Researcher: The target is the sigma subunit of an AP complex from the fungus Wallemia. The site combines helices, a strand and nearby loops, and the binder is a nanobody.

The target sequence is: MIESILIFNQQGKPRIIKNYDDKINKSELIKESYNLIKDRKDVCNFINQGQYTLVYRNYATLYFCLLINQQESLLASLDLIHVLVESLDKLFESVCELDLIFNFDKVHLLIDQFVQGGLVIETNVNQIVSSCEFSSSFVYIY

The starting nanobody is: QVQLQESGGGLVQPGGSLRLSCAASGTLSDDSSYGWYRQAPGKERELVASILNGGPIKYAESVEGRFTISRDNVKNTLYLQMNSLKPEDTAMYYCRDRLEDSWGQGTQVTVSS

Backbone model:
């Protein structure tokens, strides 16, 4: 099971949190995950934390993280991070931090096409992206 | 966990104005984007406006120029100033801490003769 999906910037500011286990304290998870990752070399990696494993990748100045339980494959989880990154990259044509901030609901919709209730429901990048077809028109002010 | 409470809704004539408030029980997060959403009867909840501390604001095109979102970090309160109200603005309005996924209970806005 995927317990949480987390995206941080390099200063530890969270941008996306999907929590599938209501027993997890979001604020504590964010702090703990950032502290474990911030001083590590930026390669796709994992860190065991008791009953959970934190699996992460640095991309486009962001940390992309999955918190998984012991029933989930580490190797499959690394592949899932690649699916998430590639899907966002396709949706935003080279995703950056500002895309996550401005398009928060669309990013959550994309994640919902990928994972529901901690279960992977789709891994085809083109299908994930095409299923994010709803949108309202918006005006952005920096 | 911070609680959100909306107020300021009511009945108003077309062309009128309302100011919605969303009081937080604690400090507004510097890291979160806060949003106003609305839900008309039989429709899905939709984003109206969102604001990140110190920066980016986003409006639905249907309300741009008429609505203004703001946040007061001293009072820990979000506002939605709604001007030139139209019947299609009739909805339950909710504030949301988007990062924590917390919602207020909503305040009704009704625009009607």
């Amino acid at each position: 099971m995927i317990e949480s999906i987390l995206i941080f910037n390099q200063q530890g500011k969270p941008r996306i949190i999907k929590n599938y286990d209501d027993k997890i304290n979001k604020s504590e998870l964010i702090k703990e995950s950032y502290n474990l990752i911030k001083d590590r070399k930026d390669v796709c990696n994992f860190i065991n934390q008791g009953q959970y494993t934190l699996v992460y990748r640095n991309y486009a100045t962001l940390y992309f993280c999955l918190l998984i339980n012991q029933q989930e494959s580490l190797l499959a989880s690394l592949d899932l991070i690649h699916v998430l990154v590639e899907s966002l990259d396709k949706l935003f044509e080279s995703v950056c931090e500002l895309d996550l901030i401005f398009n928060f609901d669309k990013v959550h919709l994309l994640i919902d096409q990928f994972v529901q209730g901690g279960l992977v429901i789709e891994t085809n990048v083109n299908q994930i992206v095409s299923s994010c077809e709803f949108s309202s028109s918006f005006v952005y002010i920096y | 966990q911070v609680q959100l409470q909306e107020s300021g809704g009511g009945l108003v004539q077309p062309g009128g104005s309302l100011r919605l408030s969303c009081a937080a029980s604690g400090t507004l997060s510097d890291d979160s984007s806060y949003g106003w959403y609305r839900q008309a009867p039989g429709k899905e909840r939709e984003l109206v406006a969102s604001i990140l501390n110190g920066g980016p604001i986003k409006y639905a095109e249907s309300v741009e120029g008429r609505f203004t979102i703001s946040r007061d970090n001293v009072k820990n309160t979000l506002y939605l100033q709604m001007n030139s109200l139209k019947p299609e603005d009739t909805a339950m309005y909710y504030c949301r801490d988007r990062l924590e996924d917390s919602w207020g209970q909503g305040t009704q806005v009704t625009v009607s003769s």

How do they meet?

Modeller: All structures and binding outcomes here come from computed models of the complex, not from measurements. Numbering is sequential along each chain, not an antibody scheme. The nanobody's CDR1 lies against target Lys13 and Pro14, and CDR2 against target Ile101, Phe102 and the C-terminal tail. CDR3 reaches target Pro14, Ile17, Lys26 and Phe104, while binder Tyr37, Arg96 and Arg98 surround target Asp105.

Researcher: What does Arg98Gln/Glu100Phe do in CDR3?

Modeller: It is predicted to improve binding, and becomes the working design. Gln98 gives up arginine's salt bridge to target Asp105 but stays against target Phe104. Glu100 offers only a backbone hydrogen bond to target Lys26; Phe100 keeps it and rests against target Ile17, Lys26 and Ile30. Covering that largely nonpolar patch plausibly helps, though this variant cannot separate the mutations.

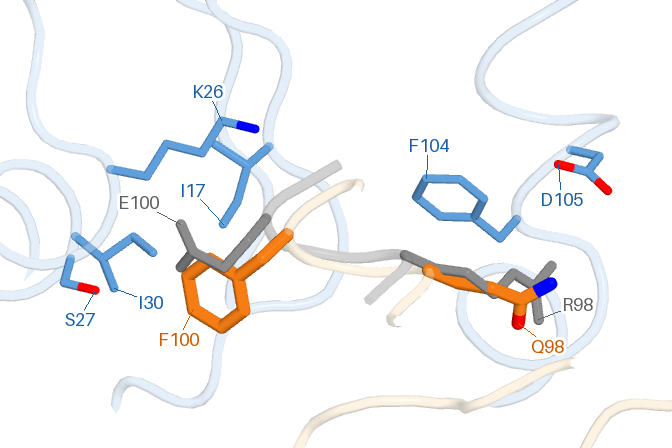
Arg98Gln/Glu100Phe, with old side chains gray, new ones orange, and target residues including Ile17, Lys26, Ile30, Phe104 and Asp105 blue. Throughout, dashed lines are the polar contacts of just the one model drawn; a bond that most other predictions lack is treated as absent in the text.

Researcher: And Asp31Val, in CDR1?

Modeller: That is computed to be favorable and is carried forward. Asp31 touches target Pro14 and forms a salt bridge with target Lys13, whereas valine keeps just the proline contact. A small nonpolar group may suit that ring better than a charge. The nanobody also moves, bringing its Pro56 onto target Leu98 and its Glu44 onto target Val139, while giving up contacts with target Phe138 and Ile141.

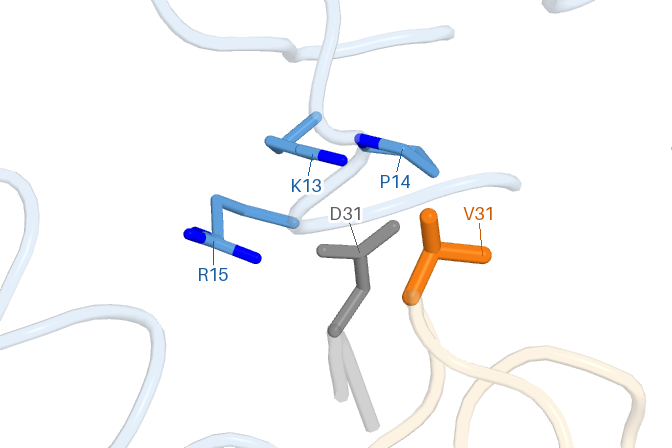
Asp31Val beside target Lys13, Pro14 and Arg15.

Researcher: What about Lys58Leu, in CDR2?

Modeller: It is predicted to be strongly deleterious. Lys58 lies against target Phe102 and hydrogen-bonds to its backbone. Leucine keeps the nonpolar contact and adds target Phe138 and Tyr140 as the binder resettles, but its side chain cannot donate that bond. The extra packing apparently does not compensate.

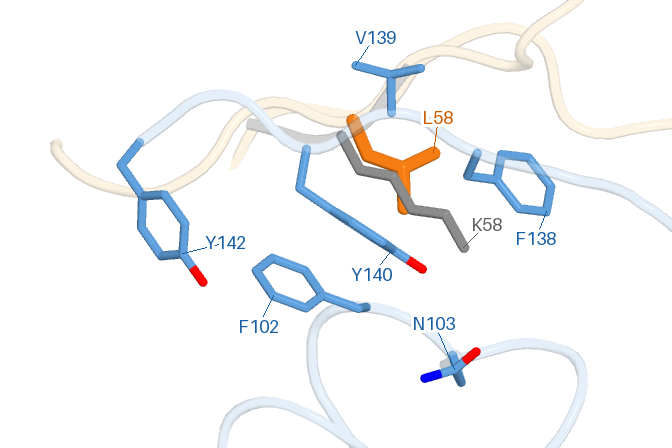
Lys58Leu with target Phe102, Phe138 and Tyr140.

Researcher: How does Gln98Gly fare?

Modeller: The prediction is that it impairs binding severely. Without a side chain, the position loses target Phe104 and instead makes a backbone hydrogen bond to target His108. The binder slides, and its Tyr37 loses the hydrogen bond to target Asp105. Glutamine may help hold the loop in place.

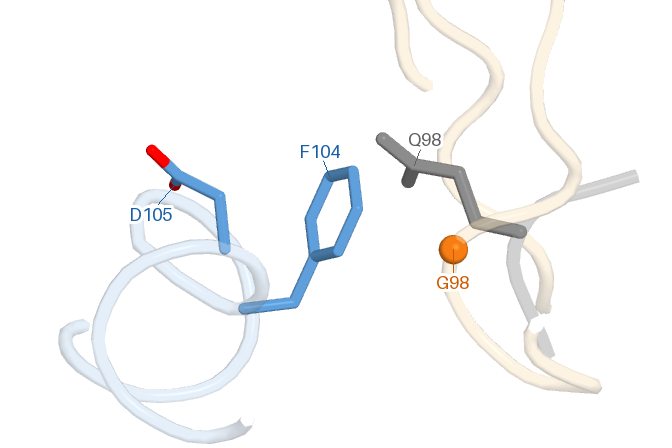
Gln98Gly near target Phe104 and Asp105.

Researcher: What happens with Val31His?

Modeller: It is computed to be highly unfavorable. Histidine touches target Lys13 in place of Pro14, and the binder moves off target Leu98 and back toward Phe138 and Ile141. The larger, more polar ring probably fits beside the proline less well than valine.

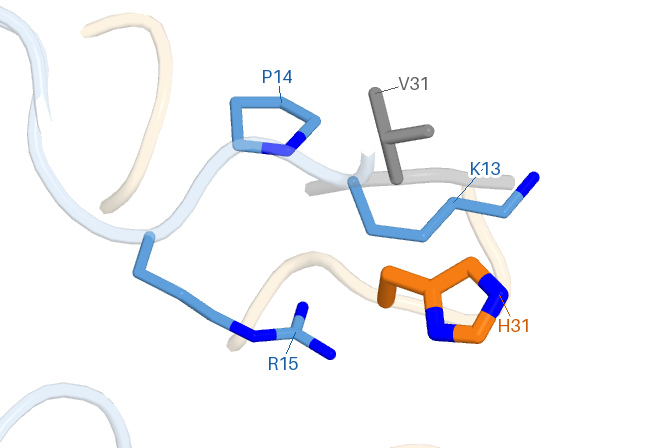
Val31His alongside target Lys13, Pro14 and Arg15.

Researcher: And Phe100Tyr?

Modeller: This mutation is predicted to impair binding greatly. In the current working design, Phe100 leans on target Lys26. Tyrosine adds target Ile17 and a backbone hydrogen bond to that lysine, but the binder repositions, and CDR2 loses packing against target Leu98 and Phe102. Accommodating the hydroxyl may cost contacts elsewhere.

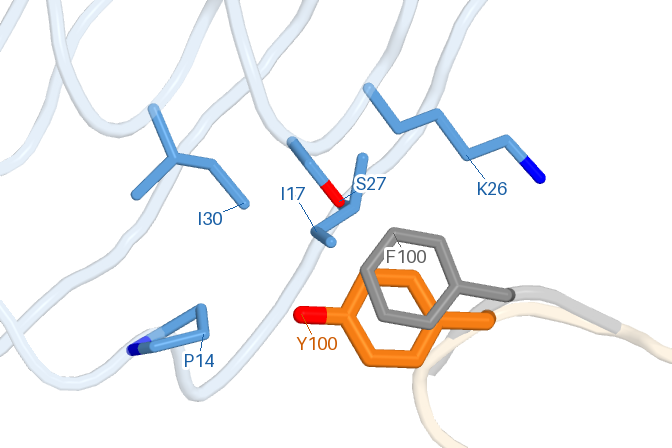
Phe100Tyr among target Ile17, Lys26, Ser27 and Ile30.

Researcher: What about Phe100Glu, restoring the starting residue?

Modeller: The reversion is predicted to be strongly deleterious. Glutamate makes a backbone hydrogen bond to target Lys26, but loses the ring's packing and forms no salt bridge in return. Because only position 100 changes, this supports phenylalanine contributing in its own right, presumably through its nonpolar surface.

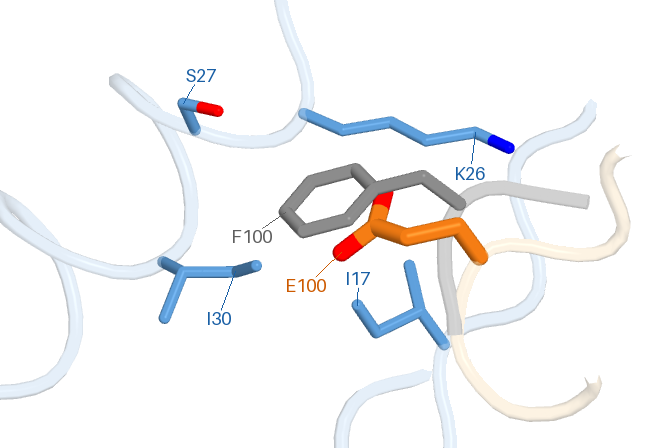
Phe100Glu with target Ile17, Lys26, Ser27 and Ile30.

Researcher: Next door in CDR3, what does Leu99Asp do?

Modeller: It is computed to be very unfavorable. Leu99 nestles against target Pro14, Ile16 and Ile17, with a backbone hydrogen bond to target Lys26. Of these, aspartate retains only the proline, gaining a salt bridge to target Arg15, and the nanobody docks differently. A charge seems a poor substitute on this hydrophobic stretch.

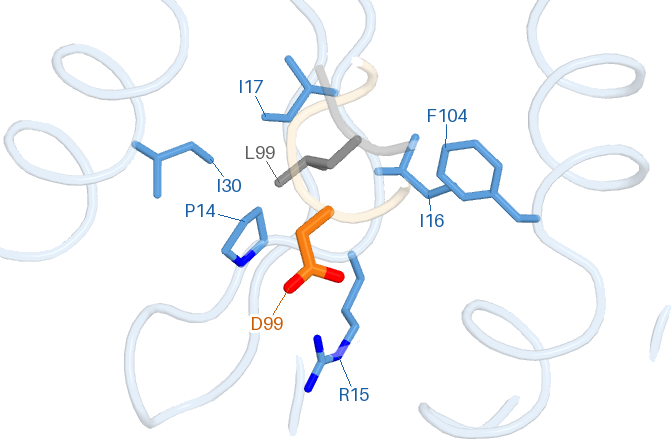
Leu99Asp beside target Pro14, Arg15, Ile16 and Ile17.

Researcher: How about Gln98Phe?

Modeller: It is predicted to impair binding. The ring keeps glutamine's contact with target Phe104 and adds target Asp105, while the backbone bonds to target His108. Binder Tyr37 loses both its packing and its hydrogen bond with that aspartate, so the carboxylate appears to trade a polar partner for a nonpolar neighbor.

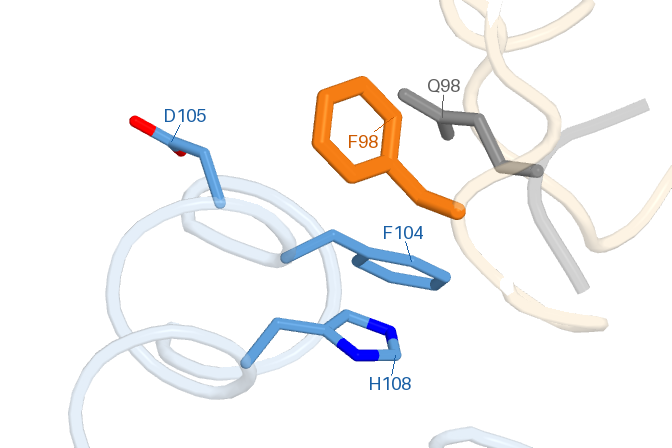
Gln98Phe with target Phe104, Asp105 and His108.

Researcher: And Gln98Tyr?

Modeller: That variant is predicted to be severely deleterious. Tyrosine spreads beyond target Phe104 to Asp105 and His108, again with a backbone bond to the histidine, and binder Tyr37 again parts from the aspartate. Both rings seem to disturb this polar anchor, though the contacts do not explain why tyrosine costs more.

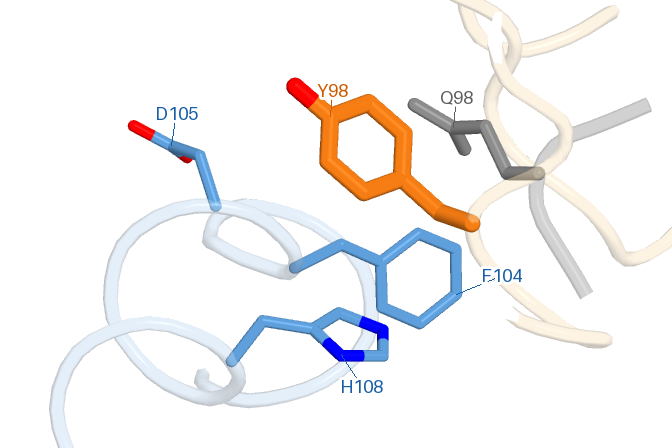
Gln98Tyr near target Phe104, Asp105 and His108.

Researcher: What comes of Gln98Ile/Phe100Asp?

Modeller: Together they are computed to be highly unfavorable. Ile98 still touches target Phe104 and adds a backbone bond to target His108, and Asp100 stays against target Lys26, now with a salt bridge. Yet the binder shifts and its Lys58 lets go of target Phe102. That loss may outweigh the new charge pair, but neither mutation can be blamed alone.

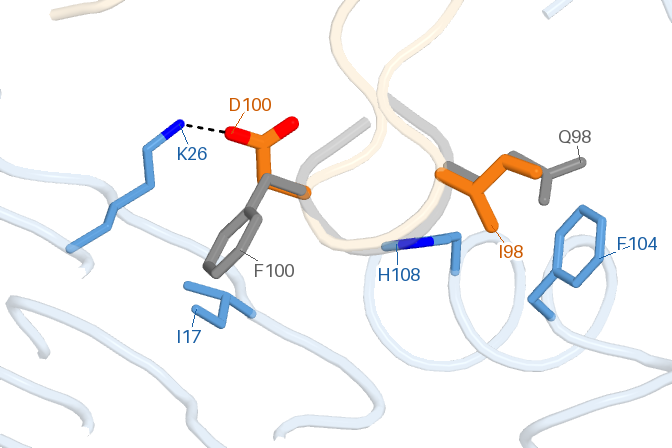
Gln98Ile/Phe100Asp, with the old binder overlaid on the new pose, near target Ile17, Lys26, Phe104 and His108.

Researcher: What does Lys58Arg do?

Modeller: It is predicted to be deleterious. Arginine preserves the hydrogen bond to the backbone of target Phe102, but lies against target Phe138 and Tyr140 instead of that residue. The penalty is smaller than leucine's, suggesting that both the bond and lysine's particular fit matter.

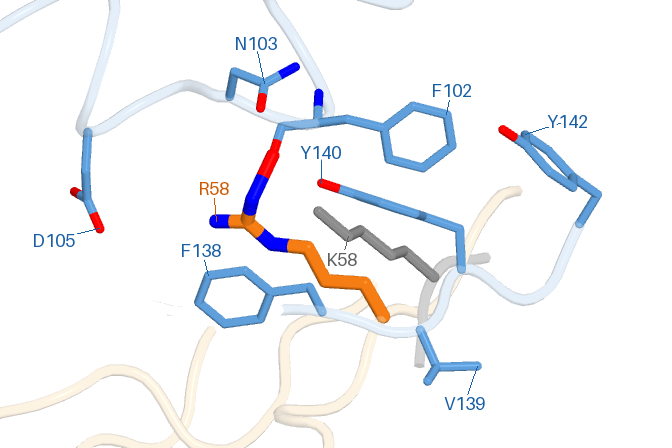
Lys58Arg among target Phe102, Phe138 and Tyr140.

Researcher: And Leu99Ile?

Modeller: This one is predicted to be beneficial and joins the working design. Isoleucine keeps target Pro14 and the backbone bond to target Lys26, exchanging target Ile16 and Ile17 for Arg15. Binder Phe100 also gains target Ser27. Branching closer to the backbone may seat the loop better while keeping it hydrophobic.

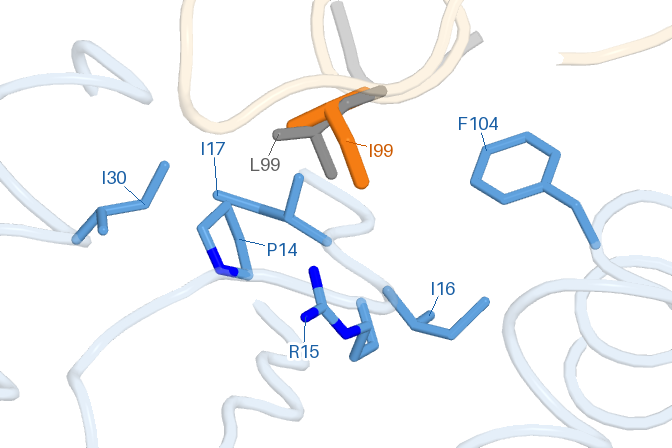
Leu99Ile with target Pro14, Arg15, Ile16 and Ile17.

Researcher: How does Lys58Asn/Phe100Val compare with that design?

Modeller: It is predicted to impair binding sharply. Asn58 touches target Phe102 without lysine's hydrogen bond, probably being too short. Val100 keeps target Lys26 and gains Ile17, but lacks phenylalanine's reach to target Ser27 and Ile30. The binder also moves, and either shortening could be responsible.

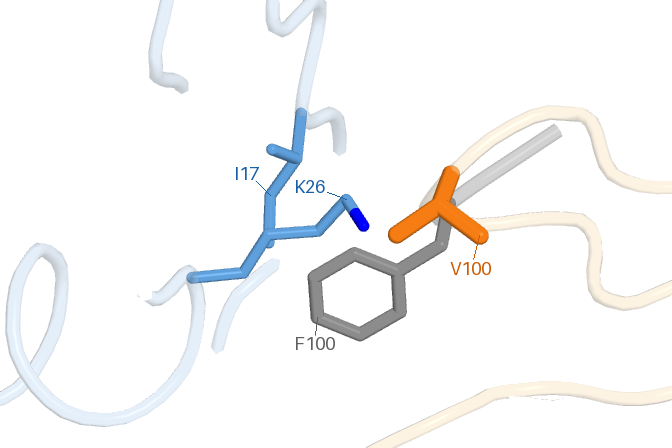
Phe100Val, with the old binder overlaid on the new pose, beside target Ile17 and Lys26.

Researcher: What about Pro56Ser/Lys58Tyr, both in CDR2?

Modeller: The pair is computed to be strongly unfavorable. Pro56 sits against target Leu98 and Phe102, whereas serine finds no lasting partner. Tyr58 takes over those contacts but lacks lysine's bond to the target backbone. As the binder rearranges, its Tyr37 leaves target Asp105 and its Gln98 leaves target Phe104, so the damage seems to spread beyond CDR2.

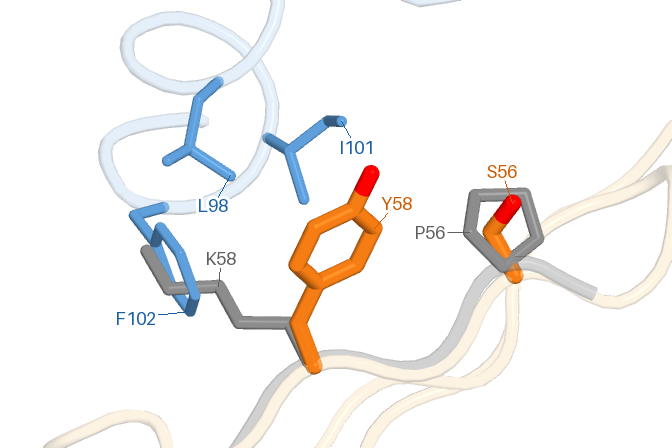
Pro56Ser/Lys58Tyr, with the old binder overlaid on the new pose, near target Leu98, Ile101 and Phe102.

Researcher: What does Phe100Tyr do now that the binder carries Ile99?

Modeller: It is predicted to be deleterious, though less so than before. Tyrosine keeps target Lys26 and Ser27 and gains Ile17, but loses Ile30. A backbone bond to target Lys26 appears at binder position 100 and disappears at 99. With either neighbor, this patch seems to prefer a ring without the hydroxyl.

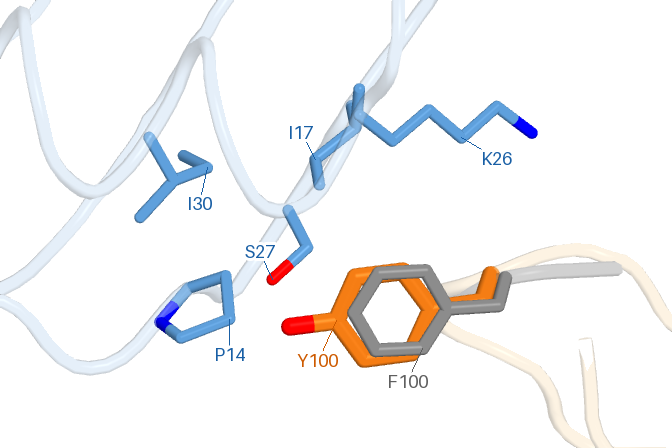
Phe100Tyr beside target Ile17, Lys26, Ser27 and Ile30.

Researcher: And Ile57Pro/Lys58Tyr?

Modeller: Binding is predicted to be greatly impaired. Ile57 only grazes target Phe102, and proline makes no consistent contact. Tyr58 stays against that phenylalanine without the hydrogen bond, and binder Pro56 loses target Leu98. The missing bond fits the earlier pattern, although proline could also strain the binder's backbone.

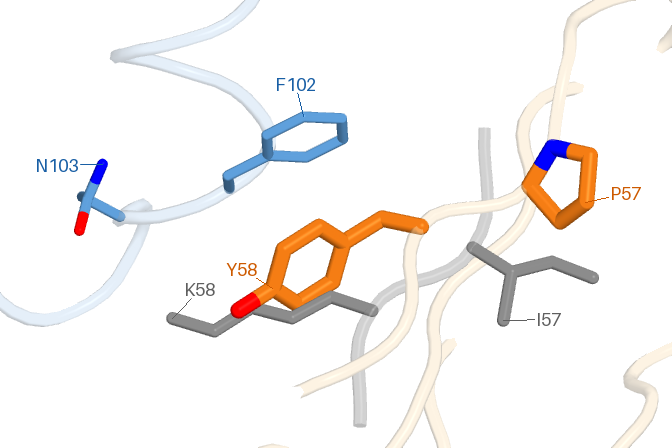
Ile57Pro/Lys58Tyr with target Phe102 and Asn103.

Researcher: What is the effect of Ile57Tyr?

Modeller: It is computed to be very unfavorable. Where isoleucine brushes target Phe102, tyrosine lies against target Ile141 and pairs with its backbone. The binder moves toward that tail, losing its Pro56 contact with target Leu98, its Phe100 contact with target Ile30 and its Ile99 bond to target Lys26. Engaging the tail apparently does not repay those losses.

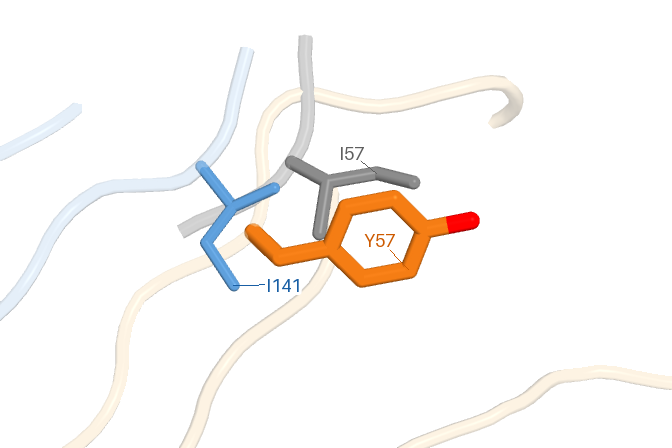
Ile57Tyr next to target Ile141.

Researcher: Which design comes out best overall?

Modeller: The one carrying Asp31Val/Arg98Gln/Leu99Ile/Glu100Phe. It is predicted to bind far better than the starting nanobody, and its interface is modelled with confidence.

Its sequence is: QVQLQESGGGLVQPGGSLRLSCAASGTLSDVSSYGWYRQAPGKERELVASILNGGPIKYAESVEGRFTISRDNVKNTLYLQMNSLKPEDTAMYYCRDQIFDSWGQGTQVTVSS

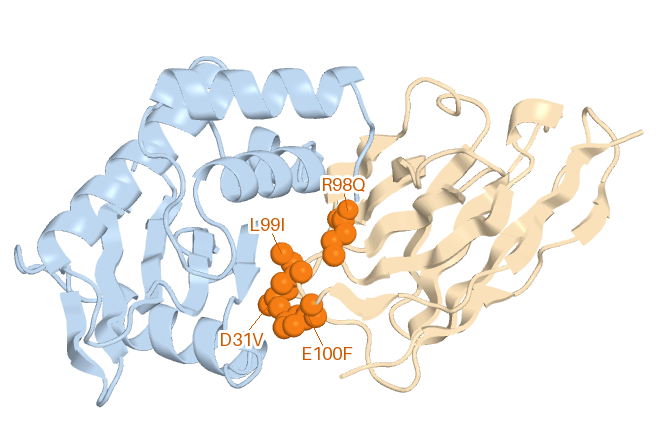
The whole final complex, with the target pale blue, the binder pale orange and side chains that differ from the start as orange spheres.

Researcher: So what does this target want from a binder?

Modeller: The predictions favor closely fitted nonpolar side chains on the target's N-terminal region: valine at binder position 31 beside target Pro14, isoleucine at 99 against target Pro14 and Arg15, and phenylalanine at 100 across target Lys26, Ser27 and Ile30.

In CDR2, they favor keeping Ile57, with Pro56 against target Leu98 and Phe102, and Lys58 both touching that phenylalanine and bonding to its backbone. Glutamine suits binder position 98, meeting target Phe104 while leaving target Asp105 to binder Tyr37 and Arg96, whose importance is inferred from contacts alone.

They disfavor acidic residues at binder positions 31, 99 and 100, even where a salt bridge forms, along with histidine at 31, tyrosine at 100, and glycine or aromatic rings at 98. Extra contacts with target His108, Phe138 or Ile141 repeatedly accompany weaker predicted binding, so weigh any new contact against what it displaces.